Client: The target is Immunity protein 22 from Pseudomonadota: MNKIDYSDDDDFYDQGFEHKGFVSIWIGLSNDKTDMDIDVLQNLCGVGYYELNNQEINHLDFGLVPIDFLIKDLSYSDTFVDHFMHYSRLKGIDHGRWIIAQYDFKYDPLKIKRPIQNDPIFIGYFHYLTME

The starting nanobody, numbered sequentially, is: EVQLQESGGGLVQAGGSLRLSCAASGSIADVQFMGWYRQAPGKQREVVAVISASGSTLYVDSVKGRFTISRDNAKNTVYLQMNSLKPEDTAVYYCNVEFRGTSFLSEWGKGTLVTVSS

Predicted complex (target, then binder):
């Protein structure tokens, strides 16, 4: 599947997800979504505009791994990992193949107008802290 | 562009040891995971071991207790210490890096042959 340009959508810039101090996190369960020519947030999660420099992806070709292995070493993860692990367990997600984090972003699937794929799974948004 | 260079392969008798090295060079910013994979003749490539930037490790069950992965982040070099080698460990061993970034980018080495004779 190739990238699709959604910039003509009526709500492309107007979804209201940009929000400093929050990180939104998804867990990917399958390898077939790691096609290099796809934009995960736009193509699979219904997101319009997002700041690419605020996105981090951890991926490895090992099969399913514990999700704490995937979240480790993401920026500022020591400030939100406990809340992330709590919500991931509530959703029954203990393992994954990849993780995507969008910083300064507060995703709300109830505001999405395009279809949302079942994979990656949105875990939640979490407050994070930067060091001084 | 990242370049990966494996070394340390060779012929060894069963029960012996080898140490593989893989140095990453070029645009090495944000290398997150480094790992070793292997492919035996006529088989699909399989994971052996992976190590994160913080030093967390994962191993396939068949090598646990015998192989140790380690990494030198300052040199972007990953090592695989292979002890108690068995003939079924015979394969071409490939170095792999995965980047923390905005895409699913990875790079593969050319491979180094390990032959374990009985």
């Amino acid at each position: 599947m190739n990238k699709i340009d959604y910039s003509d959508d009526d709500d492309f810039y107007d979804q209201g997800f940009e929000h400093k101090g929050f990180v939104s996190i998804w867990i990917g369960l399958s390898n077939d979504k790691t096609d290099m020519d796809i934009d995960v947030l736009q193509n699979l999660c219904g997101v319009g505009y997002y700041e690419l420099n605020n996105q981090e992806i951890n991926h490895l070709d090992f099969g399913l791994v514990p999700i704490d292995f995937l979240i480790k070493d993401l920026s500022y993860s020591d400030t939100f990992v406990d809340h992330f692990m709590h919500y991931s367990r509530l959703k029954g997600i203990d393992h994954g193949r990849w993780i995507i984090a969008q910083y300064d972003f507060k995703y709300d699937p109830l505001k999405i107008k395009r279809p949302i794929q079942n994979d990656p799974i949105f875990i939640g948004y979490f407050h994070y802290l930067t060091m001084e | 562009e990242v370049q990966l260079q494996e070394s340390g392969g060779g012929l060894v008798q069963a029960g012996g040891s080898l140490r593989l090295s893989c140095a990453a060079s070029g645009s090495i910013a944000d290398v997150q995971f480094m790992g070793w994979y292997r492919q035996a003749p006529g088989k699909q490539r399989e994971v052996v071991a992976v190590i994160s930037a913080s030093g967390s490790t994962l191993y396939v069950d068949s090598v646990k207790g015998r192989f140790t992965i380690s990494r030198d982040n300052a040199k972007n070099t990953v090592y695989l210490q292979m002890n108690s080698l068995k003939p079924e460990d015979t394969a071409v061993y490939y170095c792999n890096v995965e980047f923390r970034g905005t895409s699913f980018l990875s790079e593969w080495g050319k491979g180094t042959l390990v032959t374990v004779s009985s």

Consultant: Every structure and binding outcome here is computed, not measured.

Client: What do T102→S and S106→D do in the binder's CDR3?

Consultant: They are predicted to be severely damaging. T102 originally rests against target L52 and Q55, while S106 has no stable partner. The pair removes a methyl group and adds a negative charge, but no reliable binding pose emerges to show which matters. The starting design remains the incumbent.

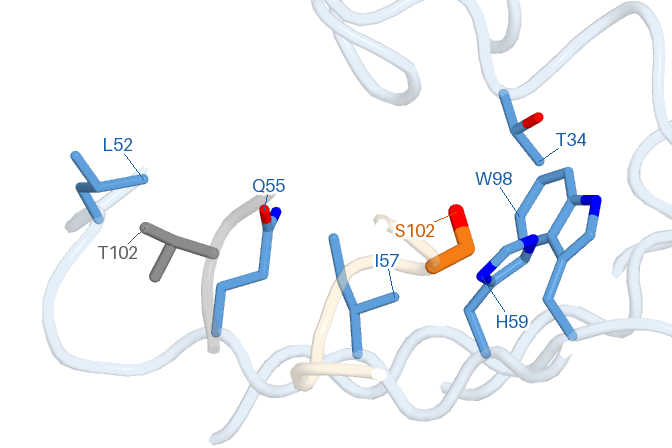
T102→S, with the old side chain gray, the new one orange, and target T34, L52, Q55, I57, H59 and W98 blue. Here and below, any dashes link polar atoms that lie close in one sampled model; the text follows the consensus of the predictions, so the two can differ.

Client: How about S56→D in CDR2 with L105→R in CDR3?

Consultant: This design is predicted to be advantageous and becomes the incumbent. Position 56 stays against target F69 and trades its hydrogen bond to target K72 for a salt bridge. Neither residue at 105 makes a lasting contact, so the charge pairing is the likelier explanation, though it is not isolated.

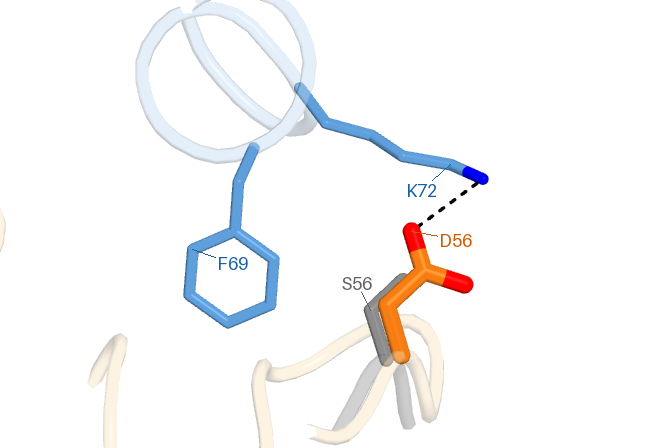
S56→D beside target F69 and K72.

Client: And S52→T and Y59→N in CDR2, with E98→L in CDR3?

Consultant: The prediction is that they are very damaging. In the incumbent, S52 meets target F69, Y59 grazes target F62, and E98 lies against target L60. The variant cannot be placed with confidence, leaving the responsible substitution unknown.

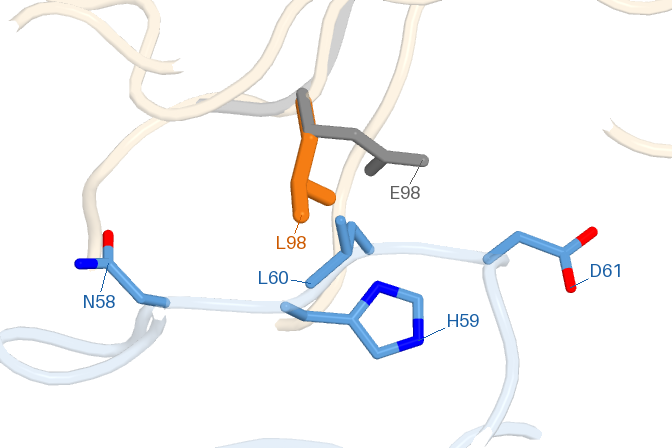
E98→L with target N58, H59, L60 and D61.

Client: What about F33→L in CDR1, plus V50→M and D56→E in CDR2?

Consultant: Together they are predicted to be highly damaging, with no dependable pose. Binder F33 and V50 both press on target L60 and F69, beside the salt bridge from D56. Losing an aromatic ring while lengthening two side chains may spoil that close fit.

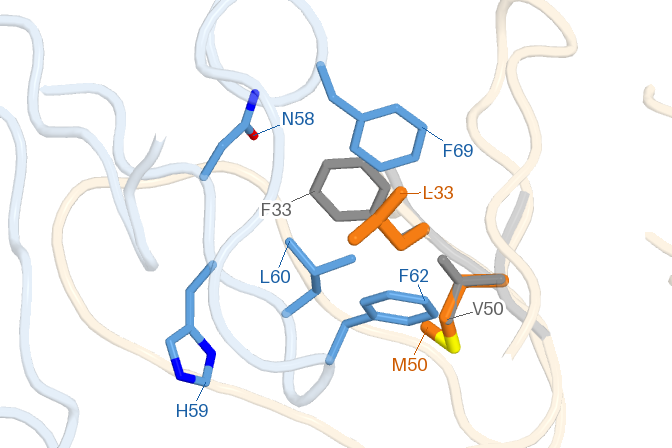
F33→L and V50→M among target N58, H59, L60, F62 and F69.

Client: What does A53→K do alone in CDR2?

Consultant: It is predicted to be advantageous and is carried forward. Alanine and lysine both only brush target D73, so direct contacts do not explain the gain. A positive charge near that aspartate may provide longer-range attraction.

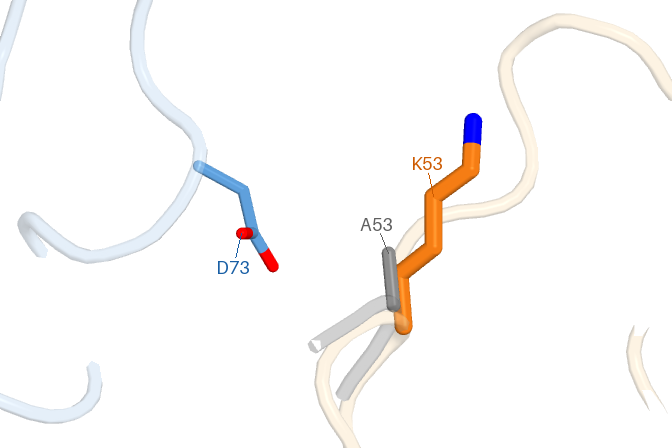
A53→K near target D73.

Client: Suppose we combine F33→V, Y59→D and G101→P, one in each CDR?

Consultant: That is predicted to be severely damaging, and no trustworthy pose results. Binder F33 spans target N58, H59, L60 and F69, a reach valine probably lacks. G101 shares a backbone hydrogen bond with target I57, which proline, rigid and without an amide hydrogen, could disrupt. Aspartate also replaces a tyrosine skimming target F62, and these effects cannot be separated.

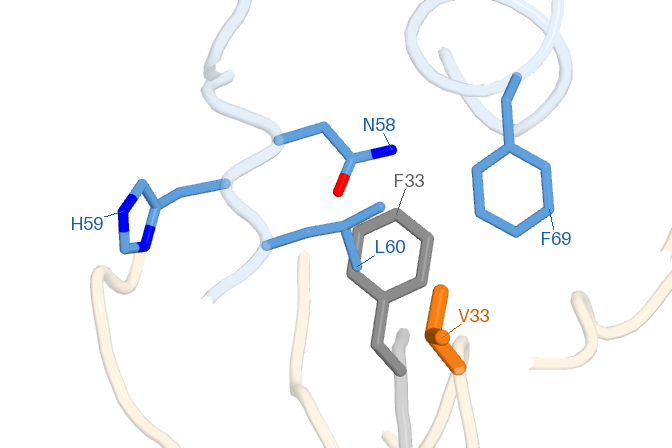
F33→V with target N58, H59, L60 and F69.

Client: How do S54→R in CDR2 and E98→G and F104→Y in CDR3 fare?

Consultant: They are predicted to be strongly damaging. R54 gains a salt bridge to target D73, and framework Y37 gains hydrogen bonds to the target backbone. However, Y104 abandons the pocket that F104 fills among target T34, V40, I57, H59 and W98, and G98 only skims target L60 and its neighbors. The tyrosine hydroxyl may suit that largely hydrophobic pocket poorly, although binder F33, V50 and S52 lose contacts too.

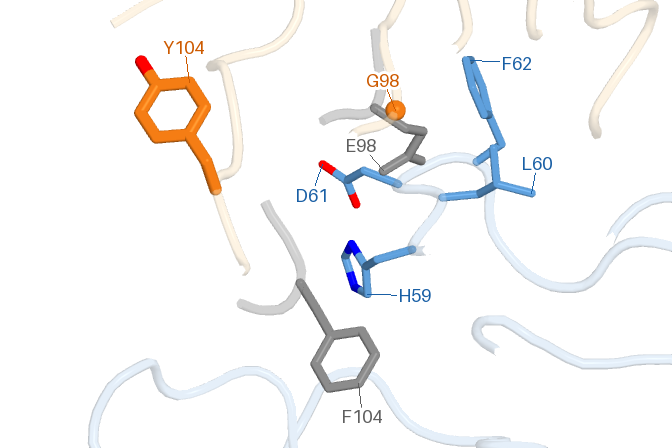
F104→Y and E98→G, with the old binder overlaid on the new pose, and target H59, L60, D61 and F62.

Client: What happens with S52→T and D56→G in CDR2?

Consultant: This pair is predicted to be very damaging. T52 stays against target F69 and adds a hydrogen bond to target D73, but G56 gives up the salt bridge to target K72 and most of its packing. Binder R100 also loses target N58. The losses plausibly outweigh the new bond.

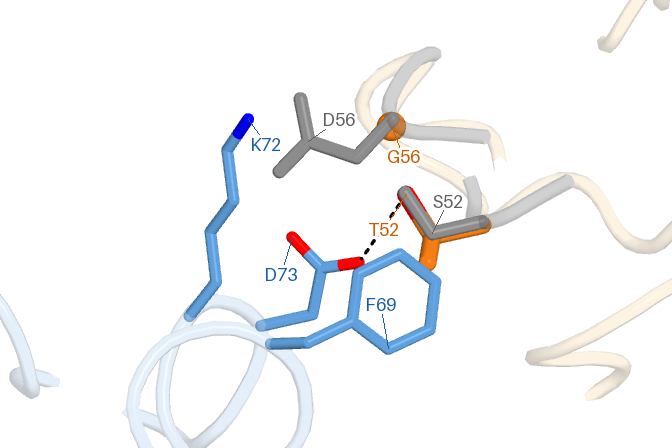
S52→T and D56→G beside target F69, K72 and D73.

Client: And T102→S by itself in CDR3?

Consultant: It is predicted to be tolerated, with essentially no change, so the incumbent keeps threonine. Serine holds on to target L52 but loses Q55, suggesting that threonine's methyl group contributes little.

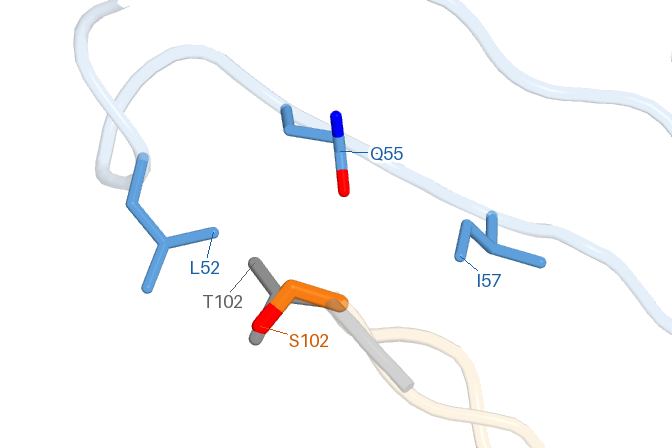
T102→S near target L52, Q55 and I57.

Client: What about E98→D, R100→H and F104→L, all in CDR3?

Consultant: These are predicted to be severely damaging, leaving no credible pose. In the incumbent, R100 lies along target E56, N58 and L74 and hydrogen bonds to the backbone of D73. Every replacement is shorter, so the loop may fall short there, at target L60 and in the pocket around binder F104.

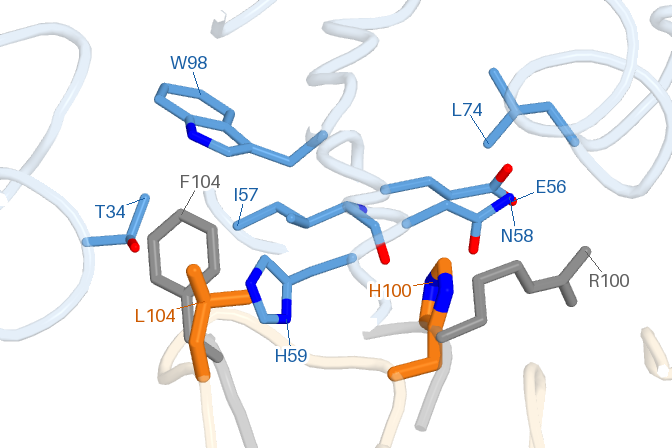
R100→H and F104→L with target T34, E56, I57, N58, H59, L74 and W98.

Client: How does that loop take F99→Y with R100→L?

Consultant: The design is predicted to be highly damaging. Either ring at 99 merely grazes target I57. L100 keeps target E56 but loses N58, L74 and the bond to the D73 backbone, and binder Q32 also loses its bond to D73. Leucine's side chain cannot donate hydrogen bonds, making it the likelier cause.

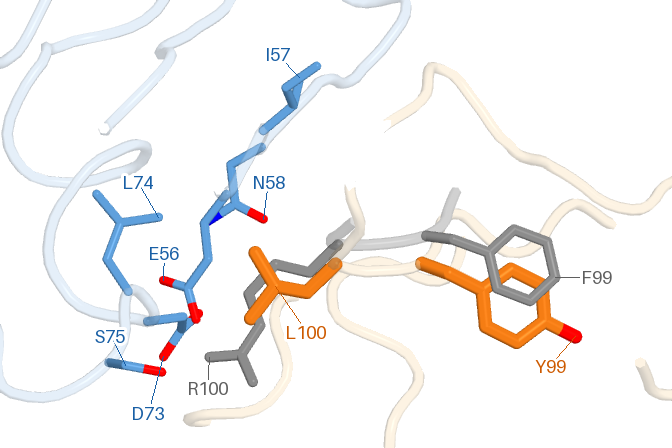
R100→L and F99→Y among target E56, I57, N58, D73, L74 and S75.

Client: What of S54→G in CDR2 with S103→T in CDR3?

Consultant: The prediction is a damaging change. G54 retains the backbone hydrogen bond to target D73, T103 only brushes target I57 and H59, and binder R100 slips off target N58. Glycine may loosen CDR2, but the contacts offer no clear explanation.

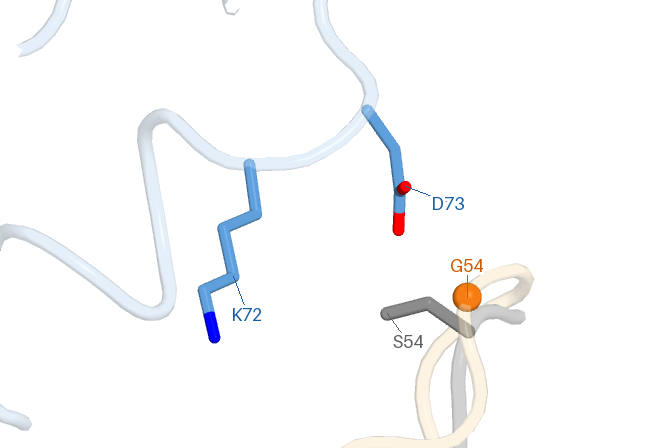
S54→G beside target K72 and D73.

Client: And S52→R with D56→S in CDR2?

Consultant: They are predicted to be strongly damaging, without a reliable pose. Serine at 56 cannot form the salt bridge to target K72, yet the starting design docks with it. That casts suspicion on arginine, which may be too bulky where S52 meets target F69.

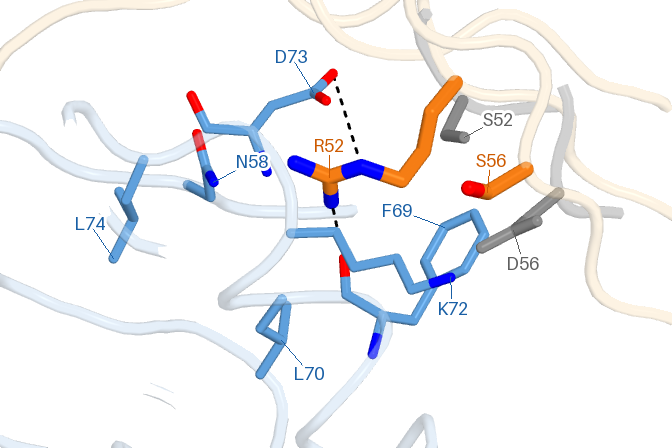
S52→R and D56→S with target N58, F69, L70, K72, D73 and L74.

Client: What does S106→D do alone in CDR3?

Consultant: It is predicted to be damaging. Neither residue engages the target steadily, so contacts do not account for this. The target is rich in acidic residues, and an extra negative charge without a positive partner may be repelled.

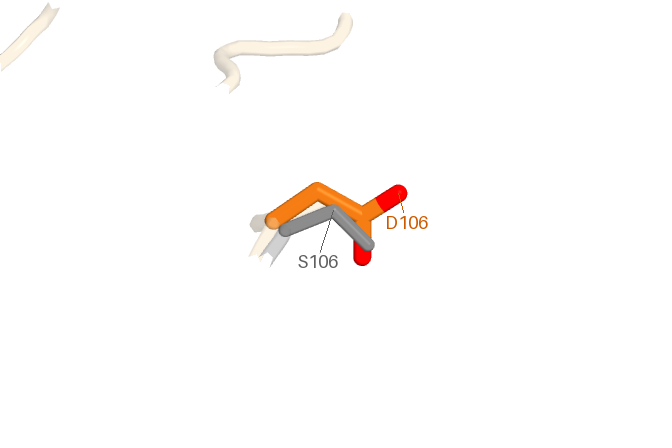
S106→D, with no target residue close enough to draw.

Client: How about G101→L in the same loop?

Consultant: Leucine is predicted to be damaging here. The backbone hydrogen bond with target I57 survives, so the cost may lie in loop shape, since glycine adopts backbone angles that other residues find strained.

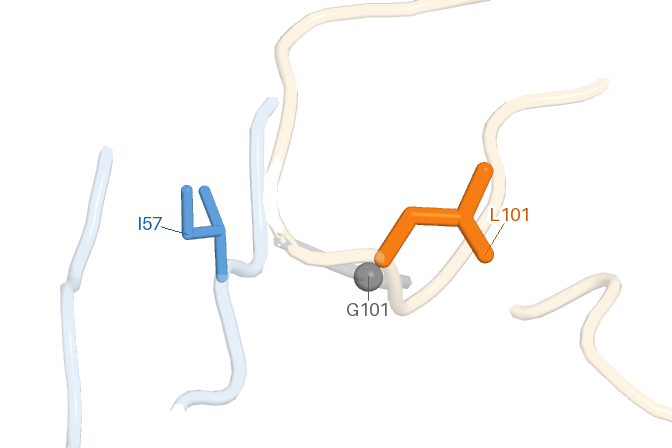
G101→L next to target I57.

Client: What follows from A29→S, K53→R and E98→S, one in each CDR?

Consultant: The combination is predicted to be advantageous and becomes the incumbent. S29 has no steady partner, and R53 remains a positive charge at the edge of target D73. S98 exchanges glutamate's contact with target L60 for packing against H59 and a hydrogen bond to its backbone. Binder R105 also gains a backbone hydrogen bond to H59. A small, neutral residue at 98 may let CDR3 settle closer to this acidic target, though no design isolates it.

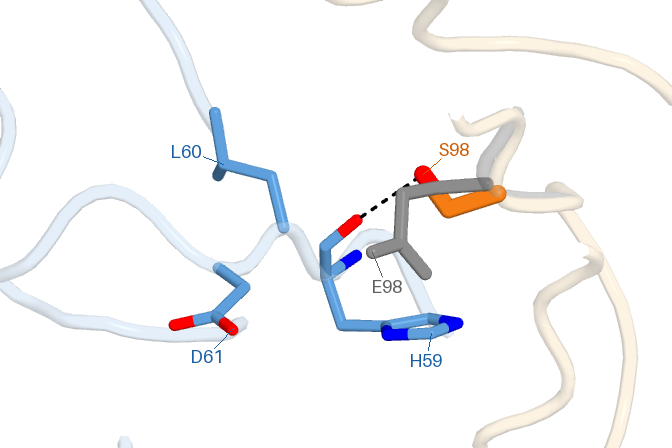
E98→S beside target H59, L60 and D61.

Client: And F33→T in CDR1, T57→A in CDR2 and G101→A in CDR3?

Consultant: These are predicted to be damaging. T33 keeps target L60 but loses N58, H59 and F69. Binder A57 drops a faint contact with target F69, while A101 preserves the backbone bond to target I57. Elsewhere, binder R53 gains a backbone bond to target D73 as Q32 loses its own hydrogen bond there, and R100 leaves target L74. The missing ring is a plausible cause, but unproven.

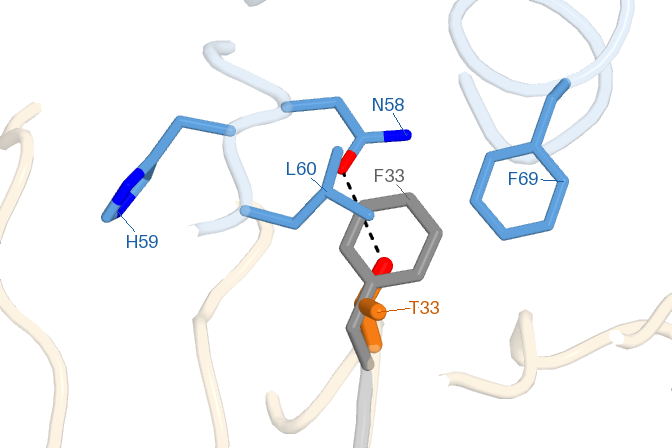
F33→T with target N58, H59, L60 and F69.

Client: Which design is best overall?

Consultant: The incumbent, carrying A29→S, A53→R, S56→D, E98→S and L105→R, is predicted to be strongly advantageous over the start, with moderate confidence in its interface. Its sequence is: EVQLQESGGGLVQAGGSLRLSCAASGSISDVQFMGWYRQAPGKQREVVAVISRSGDTLYVDSVKGRFTISRDNAKNTVYLQMNSLKPEDTAVYYCNVSFRGTSFRSEWGKGTLVTVSS

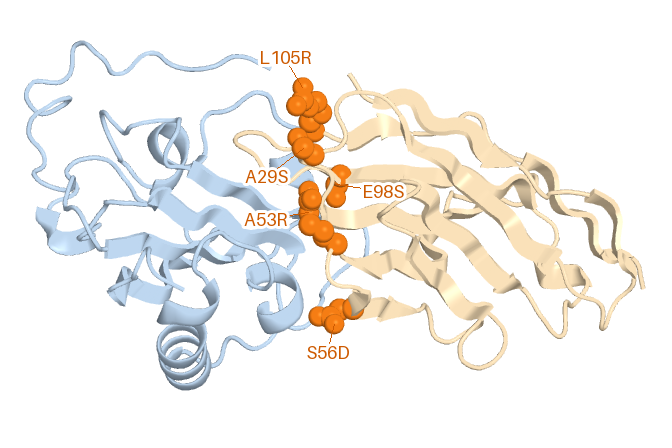
The whole final complex, with the target pale blue, the binder pale orange, and side chains that differ from the start as orange spheres.

Client: What does this target want from a binder?

Consultant: The predictions favor hydrophobic coverage of target L60, F62, V65 and F69 by binder F33, V47, V50 and L58, with F104 in the pocket by target I57 and W98. Around that core they favor polar partners: binder D56 for target K72, Q32, S54 and R100 for target D73, and Y37 for the backbone of target D61. They also point to a positive residue at binder position 53, small serines at 52 and 98, and glycine at 101, while 102 accepts serine or threonine.

They disfavor an unpaired acid at 106 and leucine at 101. Replacing F33 or F104, shortening R100, crowding 52 or removing the charge at 56 also looks unfavorable, although those inferences come from combined substitutions.